A proline in a surface loop of 3-methylmercaptopropionyl-CoA ligase marks the site addressed here by a nanobody. The loop follows a helix bearing a tyrosine and a glutamate, and a second loop brings a lysine close by. Binding effects were inferred from modelled complexes, so both structures and outcomes are computed, not measured.

Target sequence: MINASGFKVWPREVEECLYEHPAVREAAVVGAPDPYRGETVLAYVSCKPGAQVDEAALTAHCRAALAVYKCPRHIHIVDELPKTATGKIQRHALRNALRTGPNT

Starting nanobody: QVQLVETGGGLVQAGGSLRLSCATSGFSVEDRGMGWYRQAPGKERELVASILRTGTTSYADSVKGRFTISRDNAKNTISLEMNSLKPDDTAVYYCNIGQRRYNDDDNWGQGTQVTVSS

This is the structural model for those sequences.
Amino acid sequence: MINASGFKVWPREVEECLYEHPAVREAAVVGAPDPYRGETVLAYVSCKPGAQVDEAALTAHCRAALAVYKCPRHIHIVDELPKTATGKIQRHALRNALRTGPNT
Amino acid sequence: QVQLVETGGGLVQAGGSLRLSCATSGFSVEDRGMGWYRQAPGKERELVASILRTGTTSYADSVKGRFTISRDNAKNTISLEMNSLKPDDTAVYYCNIGQRRYNDDDNWGQGTQVTVSS
Repeated sequence: MINASGFKVWPREVEECLYEHPAVREAAVVGAPDPYRGETVLAYVSCKPGAQVDEAALTAHCRAALAVYKCPRHIHIVDELPKTATGKIQRHALRNALRTGPNT
Repeated sequence: QVQLVETGGGLVQAGGSLRLSCATSGFSVEDRGMGWYRQAPGKERELVASILRTGTTSYADSVKGRFTISRDNAKNTISLEMNSLKPDDTAVYYCNIGQRRYNDDDNWGQGTQVTVSS
């Protein structure tokens, strides 16, 4: 659960919206620290082999399908989301990367 | 039970046109994201067109300007209008529903064959 300016945002609801796009293979929604909102909604998405989608298309879909406060501030298109040895998406690894900032 | 049946494939000469149809049951086409995929022999499956629950459409670069995805809520179908066909468009075409979560089970039907000759 993400708390953005007192609004409760459930990552699964946002993830389900992202998955509706046929190009999406993996989606994970996390909260990031935000000085004005407490948290902000961020998303990470990977594409199926042979498929493409850009951030603008996914953002437009979310804005049309979700209340504004639930929409991701940013959607990062990546090659692969971090996973456990059993193949489960590791949302805490994504949150930890946000706390340390961009890696070089 | 969700069912998807592709029709409209066939043999056409380069420069020609075809219209594929996907008859659906067990859900309303306006409530789900859907797409058209294709797979040529020896190649991986490729998403060529999508239409989202909101009506927004997207296309692979290889088909932009030539293919049009559409939805008919009254008939509960989606369609793919294919114009200016090229031999490289030869493939089996499948419709499918977007996922709801990671690793959703996908059942691919038989699809419909499109063959474009020179």

Numbering runs sequentially along each chain, not by an antibody scheme. At the start, nanobody Y37, L47 and S50 gathered around target P22. In CDR2, L52 lay against target H21 and H61, and R53 formed a salt bridge with target E20. In CDR3, Q99 and Y102 met target Y19. Each variant was made from, and compared with, the best design up to that point, called the working design.

## Variant 1: L52F/G98R

With L52F/G98R, predicted binding was weaker, and the starting sequence remained the working design. L52 had rested on target H21 and H61, while G98 had only grazed target Y19 and E20. The variant could not be placed reliably on the target. Both mutations added bulk, so crowding was plausible, but neither could be blamed individually.

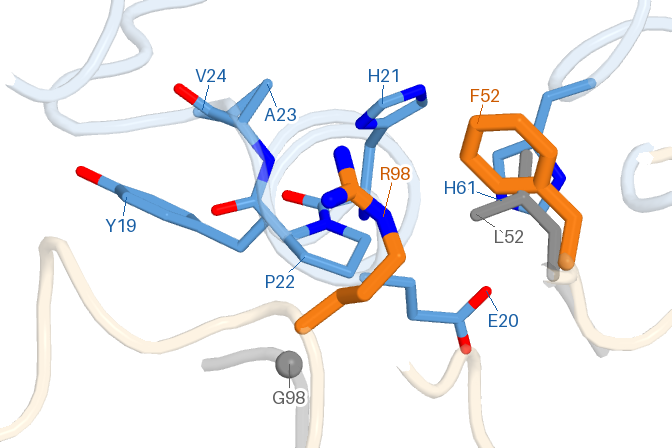
L52F/G98R overlaid on the earlier pose near target Y19 to V24 and H61, with old side chains gray, new ones orange and target residues blue. The close-ups each come from a single predicted structure, whose polar contacts are dashed; some don't hold up in repeat predictions, and the text doesn't count them.

## Variant 2: R101S/D105P

R101S/D105P was expected to be a stronger binder and became the working design. Position 101 only brushed target Y19 before and after, and position 105 had no lasting contact. Elsewhere, nanobody N96 and D106 gained a hydrogen bond and a salt bridge, respectively, to target K48, although L47 lost its packing on target P22 and Q99 its bond to target V24. The pair may have reshaped CDR3, with proline restricting its backbone.

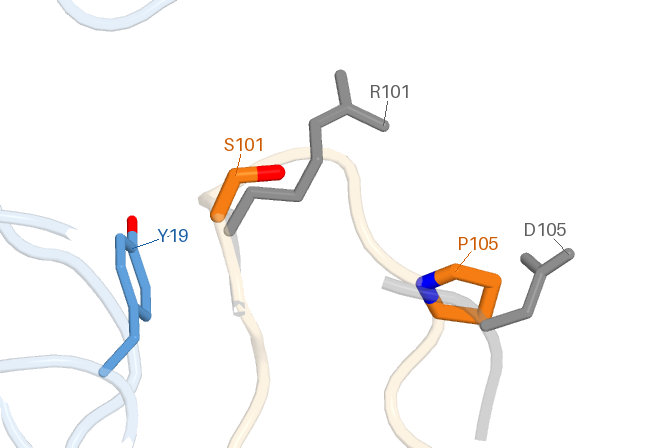
R101S/D105P, shown with target Y19.

## Variant 3: D106Y

D106Y weakened predicted binding and was dropped. The aspartate had formed a salt bridge with target K48, whereas tyrosine merely packed against it. A new backbone hydrogen bond from nanobody R53 to target E20 did not compensate, suggesting that the charge pair was worth keeping.

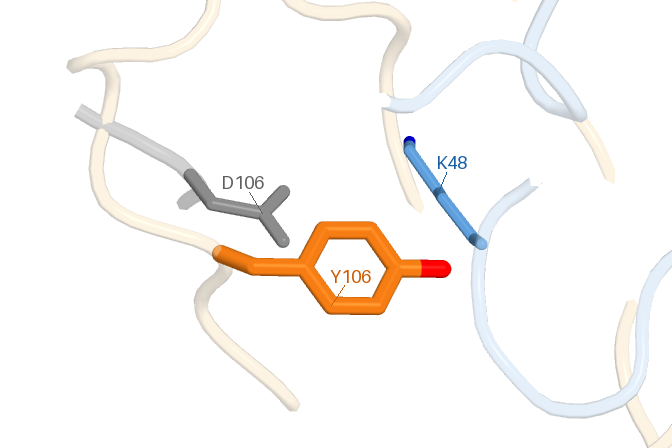
D106Y beside target K48.

## Variant 4: Q99K

Predicted binding was stronger with Q99K, which was carried forward. Lysine preserved the glutamine's backbone hydrogen bond with target Y19, and added packing on that residue and a hydrogen bond to the backbone of target R25. Its long hydrocarbon stem probably suited the tyrosine while letting the amino group reach a carbonyl oxygen.

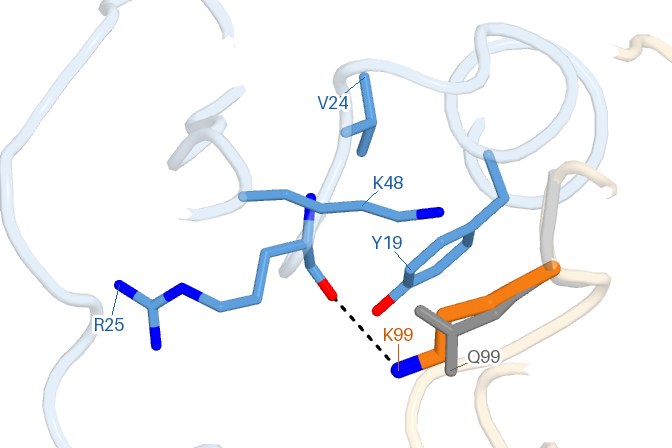
Q99K among target Y19, V24, R25 and K48.

## Variant 5: N96L

N96L left predicted binding about the same and was not adopted. A hydrogen bond to target K48 gave way to packing on the same lysine, and nanobody Y102 lost its bond to the backbone of target G87. Lysine offers both a polar tip and a nonpolar stem, which may explain why either partner served.

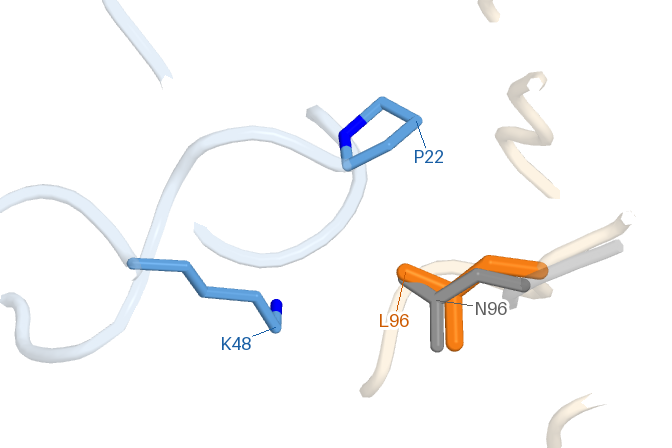
N96L with target P22 and K48.

## Variant 6: R100E

R100E was expected to be a weaker binder, so arginine stayed. Both side chains made only glancing contact with target E16 and Y19, and the contacts did not explain the result. One possibility was repulsion between the new glutamate and target E16, since charges act beyond touching distance.

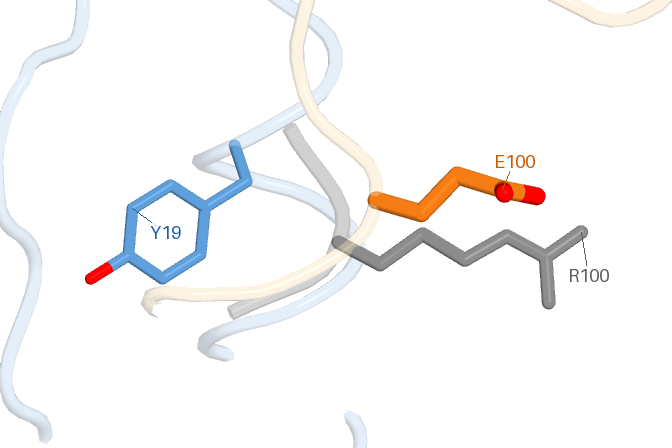
R100E near target Y19.

## Variant 7: G98N

G98N gave stronger predicted binding and joined the working design. Where glycine had scarcely met the target, asparagine hydrogen-bonded to the backbone of target Y19, H21 and V24, bonded to K48 and packed on P22. Nanobody K99 gave up its backbone bond with target Y19. A compact amide can both donate and accept hydrogen bonds, which apparently suited this cluster of polar groups.

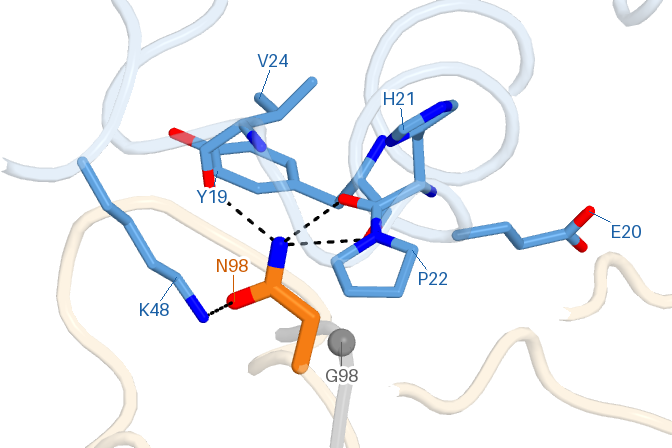
G98N among target Y19, E20, H21, P22, V24 and K48.

## Variant 8: T54N

Predicted binding was essentially unchanged by T54N, and threonine was retained. It had packed on target A64, which asparagine hardly reached, and nanobody R53 also lost its packing on target E20. These contacts seemed to contribute little.

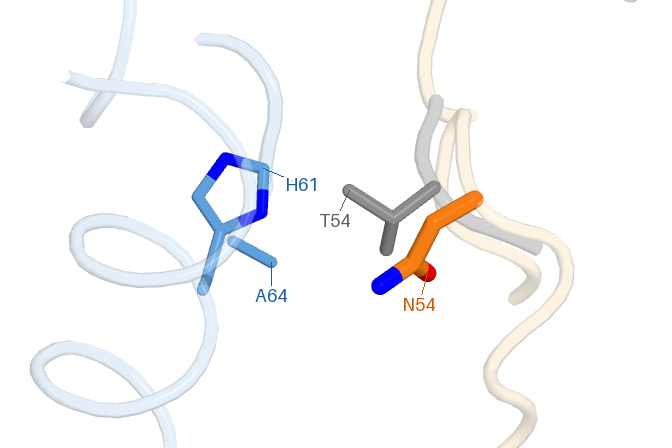
T54N near target H61 and A64.

## Variant 9: N98W

N98W was expected to be a far weaker binder and was discarded. The asparagine had bonded to three target backbone positions and K48; with tryptophan, no dependable complex emerged. The large indole could not offer the amide's bonding pattern and probably did not fit the space.

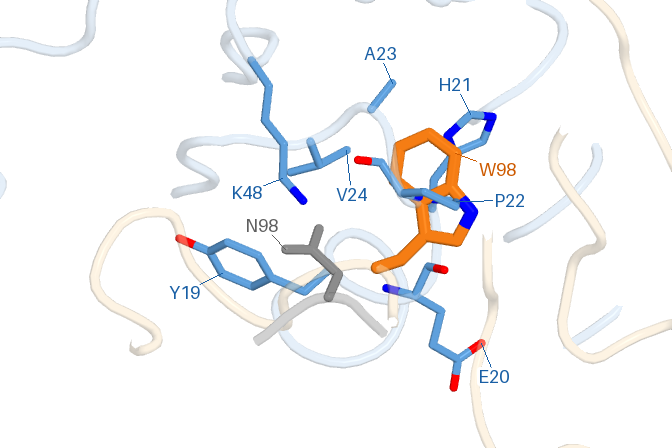
N98W superimposed on the earlier pose, with target Y19 to V24 and K48.

## Variant 10: S50D

With S50D, predicted binding was much weaker, and serine was kept. This CDR2 residue had packed against target P22, and its replacement left the binding orientation uncertain. A carboxylate pressed against a proline ring would shed water without gaining a charged partner, a likely cost.

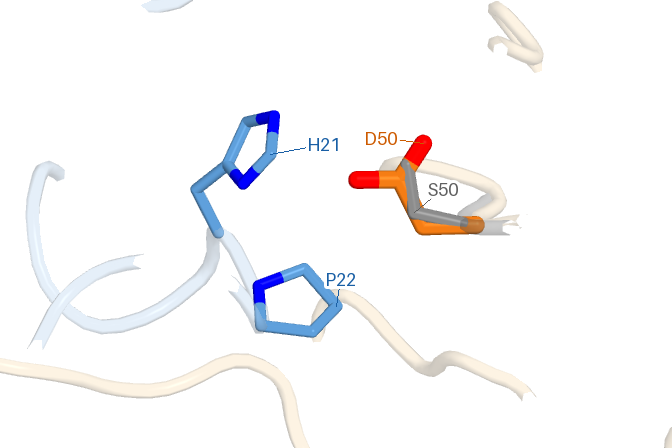
S50D laid onto the earlier pose beside target H21 and P22.

## Variant 11: G35R

G35R also made predicted binding far weaker and was rejected. The glycine, in CDR1, had only skimmed target P22, yet the arginine variant yielded no convincing complex. Glycine probably served by leaving room for the proline, so its sparse contact did not mean that space was free.

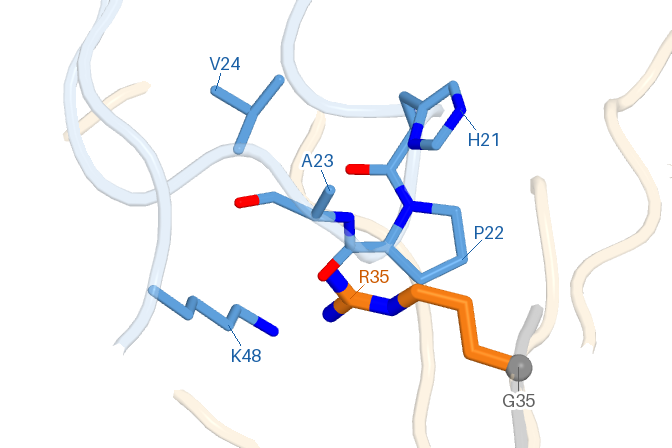
G35R overlaid on the earlier pose near target H21 to V24 and K48.

## Variant 12: R53H/K99T

R53H/K99T was expected to be a weaker binder and was set aside. Histidine packed on and hydrogen-bonded to target E20, but lacked arginine's salt bridge. The short threonine lost lysine's packing on target Y19 and its bond to the R25 backbone. Nanobody G33, L47 and L52 gained contacts, while Y102 lost those with target Y19, K83 and G87. Either mutation, or both, could have been responsible.

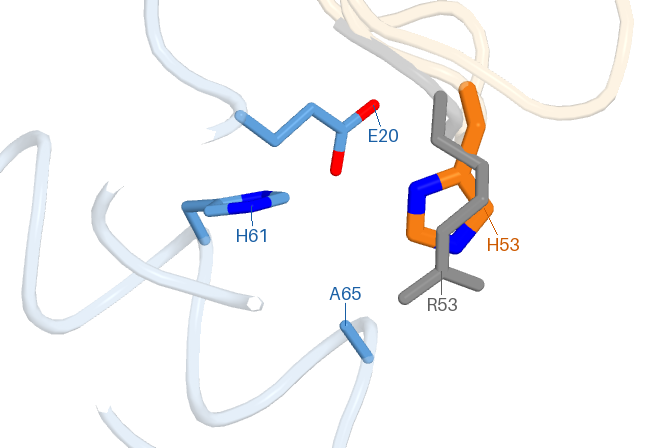
R53H with target E20, H61 and A65.

## Variant 13: S58G/R100I

S58G/R100I made no clear difference to predicted binding and was not kept. Position 58 lost a faint contact with target H21. R100 had by now formed a salt bridge with target E16, which isoleucine could not maintain, while nanobody L47 regained packing on target P22. The bridge thus appeared dispensable in this pair. Together with R100E, this suggested that avoiding negative charge mattered more than supplying positive charge.

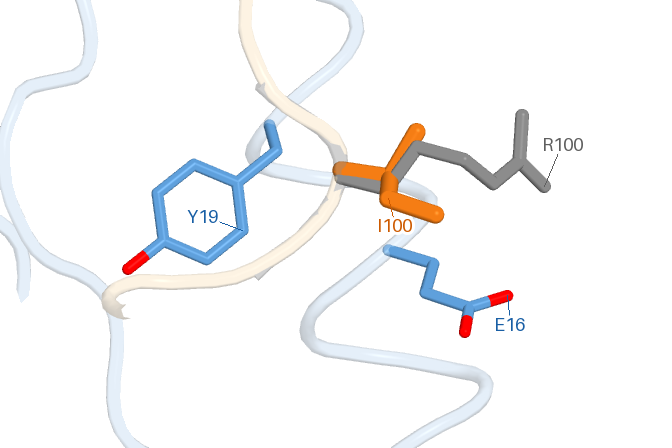
R100I near target E16 and Y19.

## Variant 14: I97V

I97V strengthened predicted binding and entered the working design. Neither side chain at this CDR3 position made a persistent target contact, but nanobody L47 recovered its packing on target P22. Removing one carbon may have let the nanobody settle differently, although the contacts did not establish a mechanism.

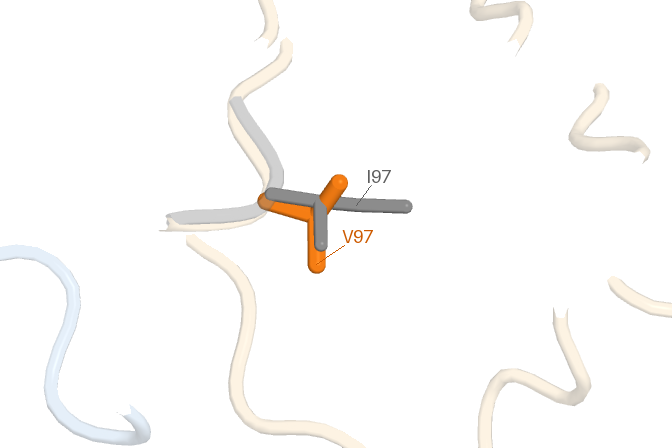
I97V, with no target residue near enough to be drawn.

## Variant 15: N98G

The reversion N98G was expected to be a weaker binder, so asparagine remained. Glycine forfeited the bonds to target Y19, H21, V24 and K48. Nanobody K99 regained its backbone bond with target Y19 but lost the one to R25; the L47 contact with target P22 and the R100 bridge to target E16 also vanished. Asparagine therefore seemed to help position other residues as well as make its own bonds.

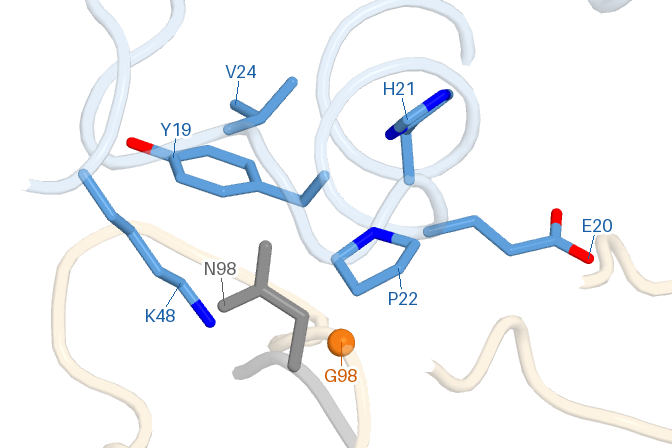
N98G among target Y19 to P22, V24 and K48.

## Variant 16: N98A/Y102R

Predicted binding was far weaker with N98A/Y102R, and the working design stood. Alanine packed on target E20 and P22 but made none of asparagine's hydrogen bonds. Arginine kept tyrosine's contacts with target Y19, G87 and I89 and formed a salt bridge with E26, but put a positive charge near K83, on which tyrosine had packed. Nanobody E44, L47 and T54 also lost packing. The missing amide and the repulsion may both have contributed.

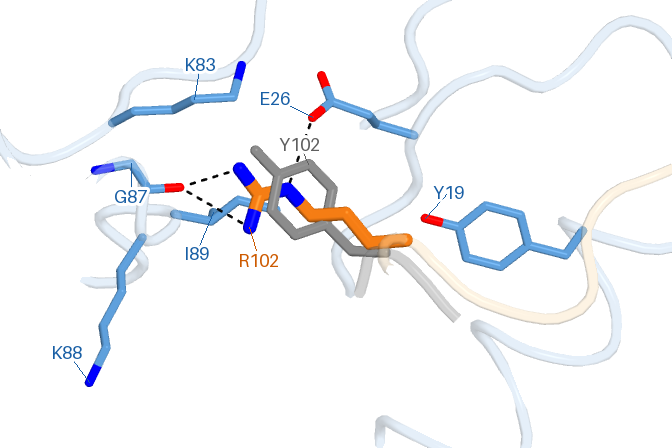
Y102R among target Y19, E26, K83, G87, K88 and I89.

## Variant 17: S101N/Y102P

S101N/Y102P led to weaker predicted binding and was not carried forward. Position 101 traded a marginal contact with target Y19 for one with R12. Proline packed on target Y19 but, lacking a backbone NH and tyrosine's reach, lost the bonds to Y19 and G87 and the packing on E26, K83 and I89. Those losses offered the likelier explanation, though the mutations were not tested separately.

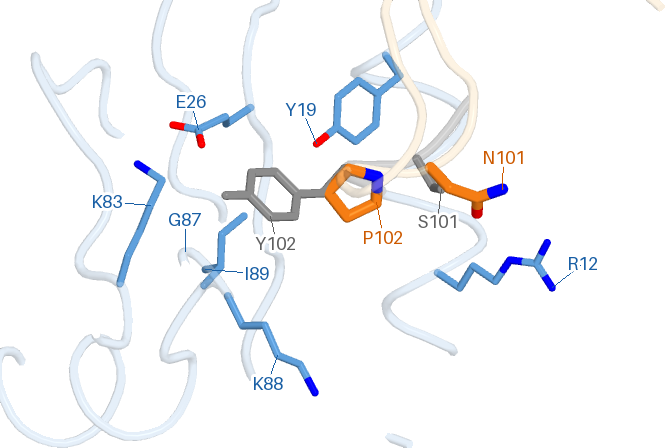
S101N/Y102P with target R12, Y19, E26, K83, G87, K88 and I89.

## Variant 18: L52Y/N98Q

L52Y/N98Q was expected to be a much weaker binder and was discarded. L52 had packed on target H21 and H61, and N98 had held its hydrogen-bond network; the variant gave no trustworthy arrangement. Glutamine's extra carbon may have misplaced the amide, or tyrosine may have crowded the histidines. As in variant 1, both positions had grown together, leaving the cause unresolved.

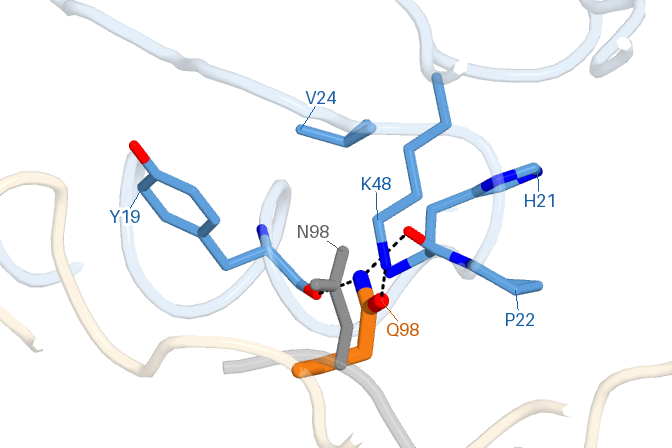
N98Q superimposed on the earlier pose, with target Y19, H21, P22, V24 and K48.

## The resulting design

The best design was variant 14, carrying I97V/G98N/Q99K/R101S/D105P, all in CDR3. Its predicted binding was far stronger than that of the starting nanobody, and its interface was modelled with confidence.

Final sequence: QVQLVETGGGLVQAGGSLRLSCATSGFSVEDRGMGWYRQAPGKERELVASILRTGTTSYADSVKGRFTISRDNAKNTISLEMNSLKPDDTAVYYCNVNKRSYNDPDNWGQGTQVTVSS

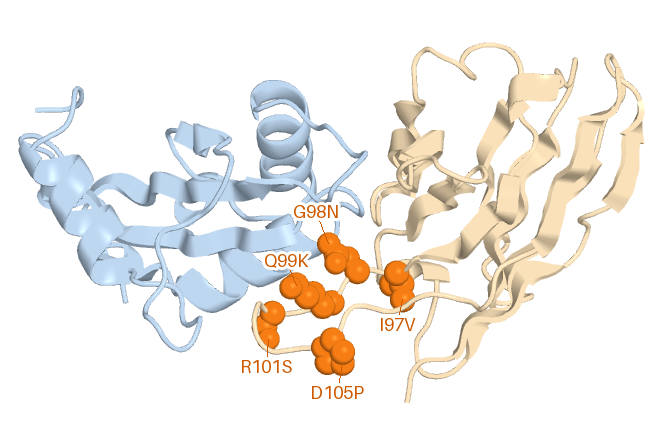
The whole final complex, with the target pale blue, the nanobody pale orange and side chains that differ from the start as orange spheres.

## What the target asks of a binder

The predictions favored a close fit around target P22, formed by nanobody Y37, L47 and small, uncharged G35 and S50. Arginine at 35 and aspartate at 50 were strongly disfavored.

In CDR3, they favored asparagine at 98 to bond with the target backbone at Y19, H21 and V24; glycine there fared worse, and tryptophan much worse. Lysine suited 99, lying along target Y19 and reaching the R25 backbone, and aspartate suited 106, opposite target K48. Valine at 97 and the S101/P105 pair were preferred despite little direct contact.

Nanobody L52 against the target histidines, R53 against target E20, and Y102 across target E26, K83 and I89 also appeared worth keeping, although they were replaced only in double mutants. Positions 54, 58, 96 and 100 tolerated some change. Above all, the predictions favored compact, well-placed side chains around the proline loop, and argued against bulk at nanobody positions 35 and 98 or negative charge at 50 and 100.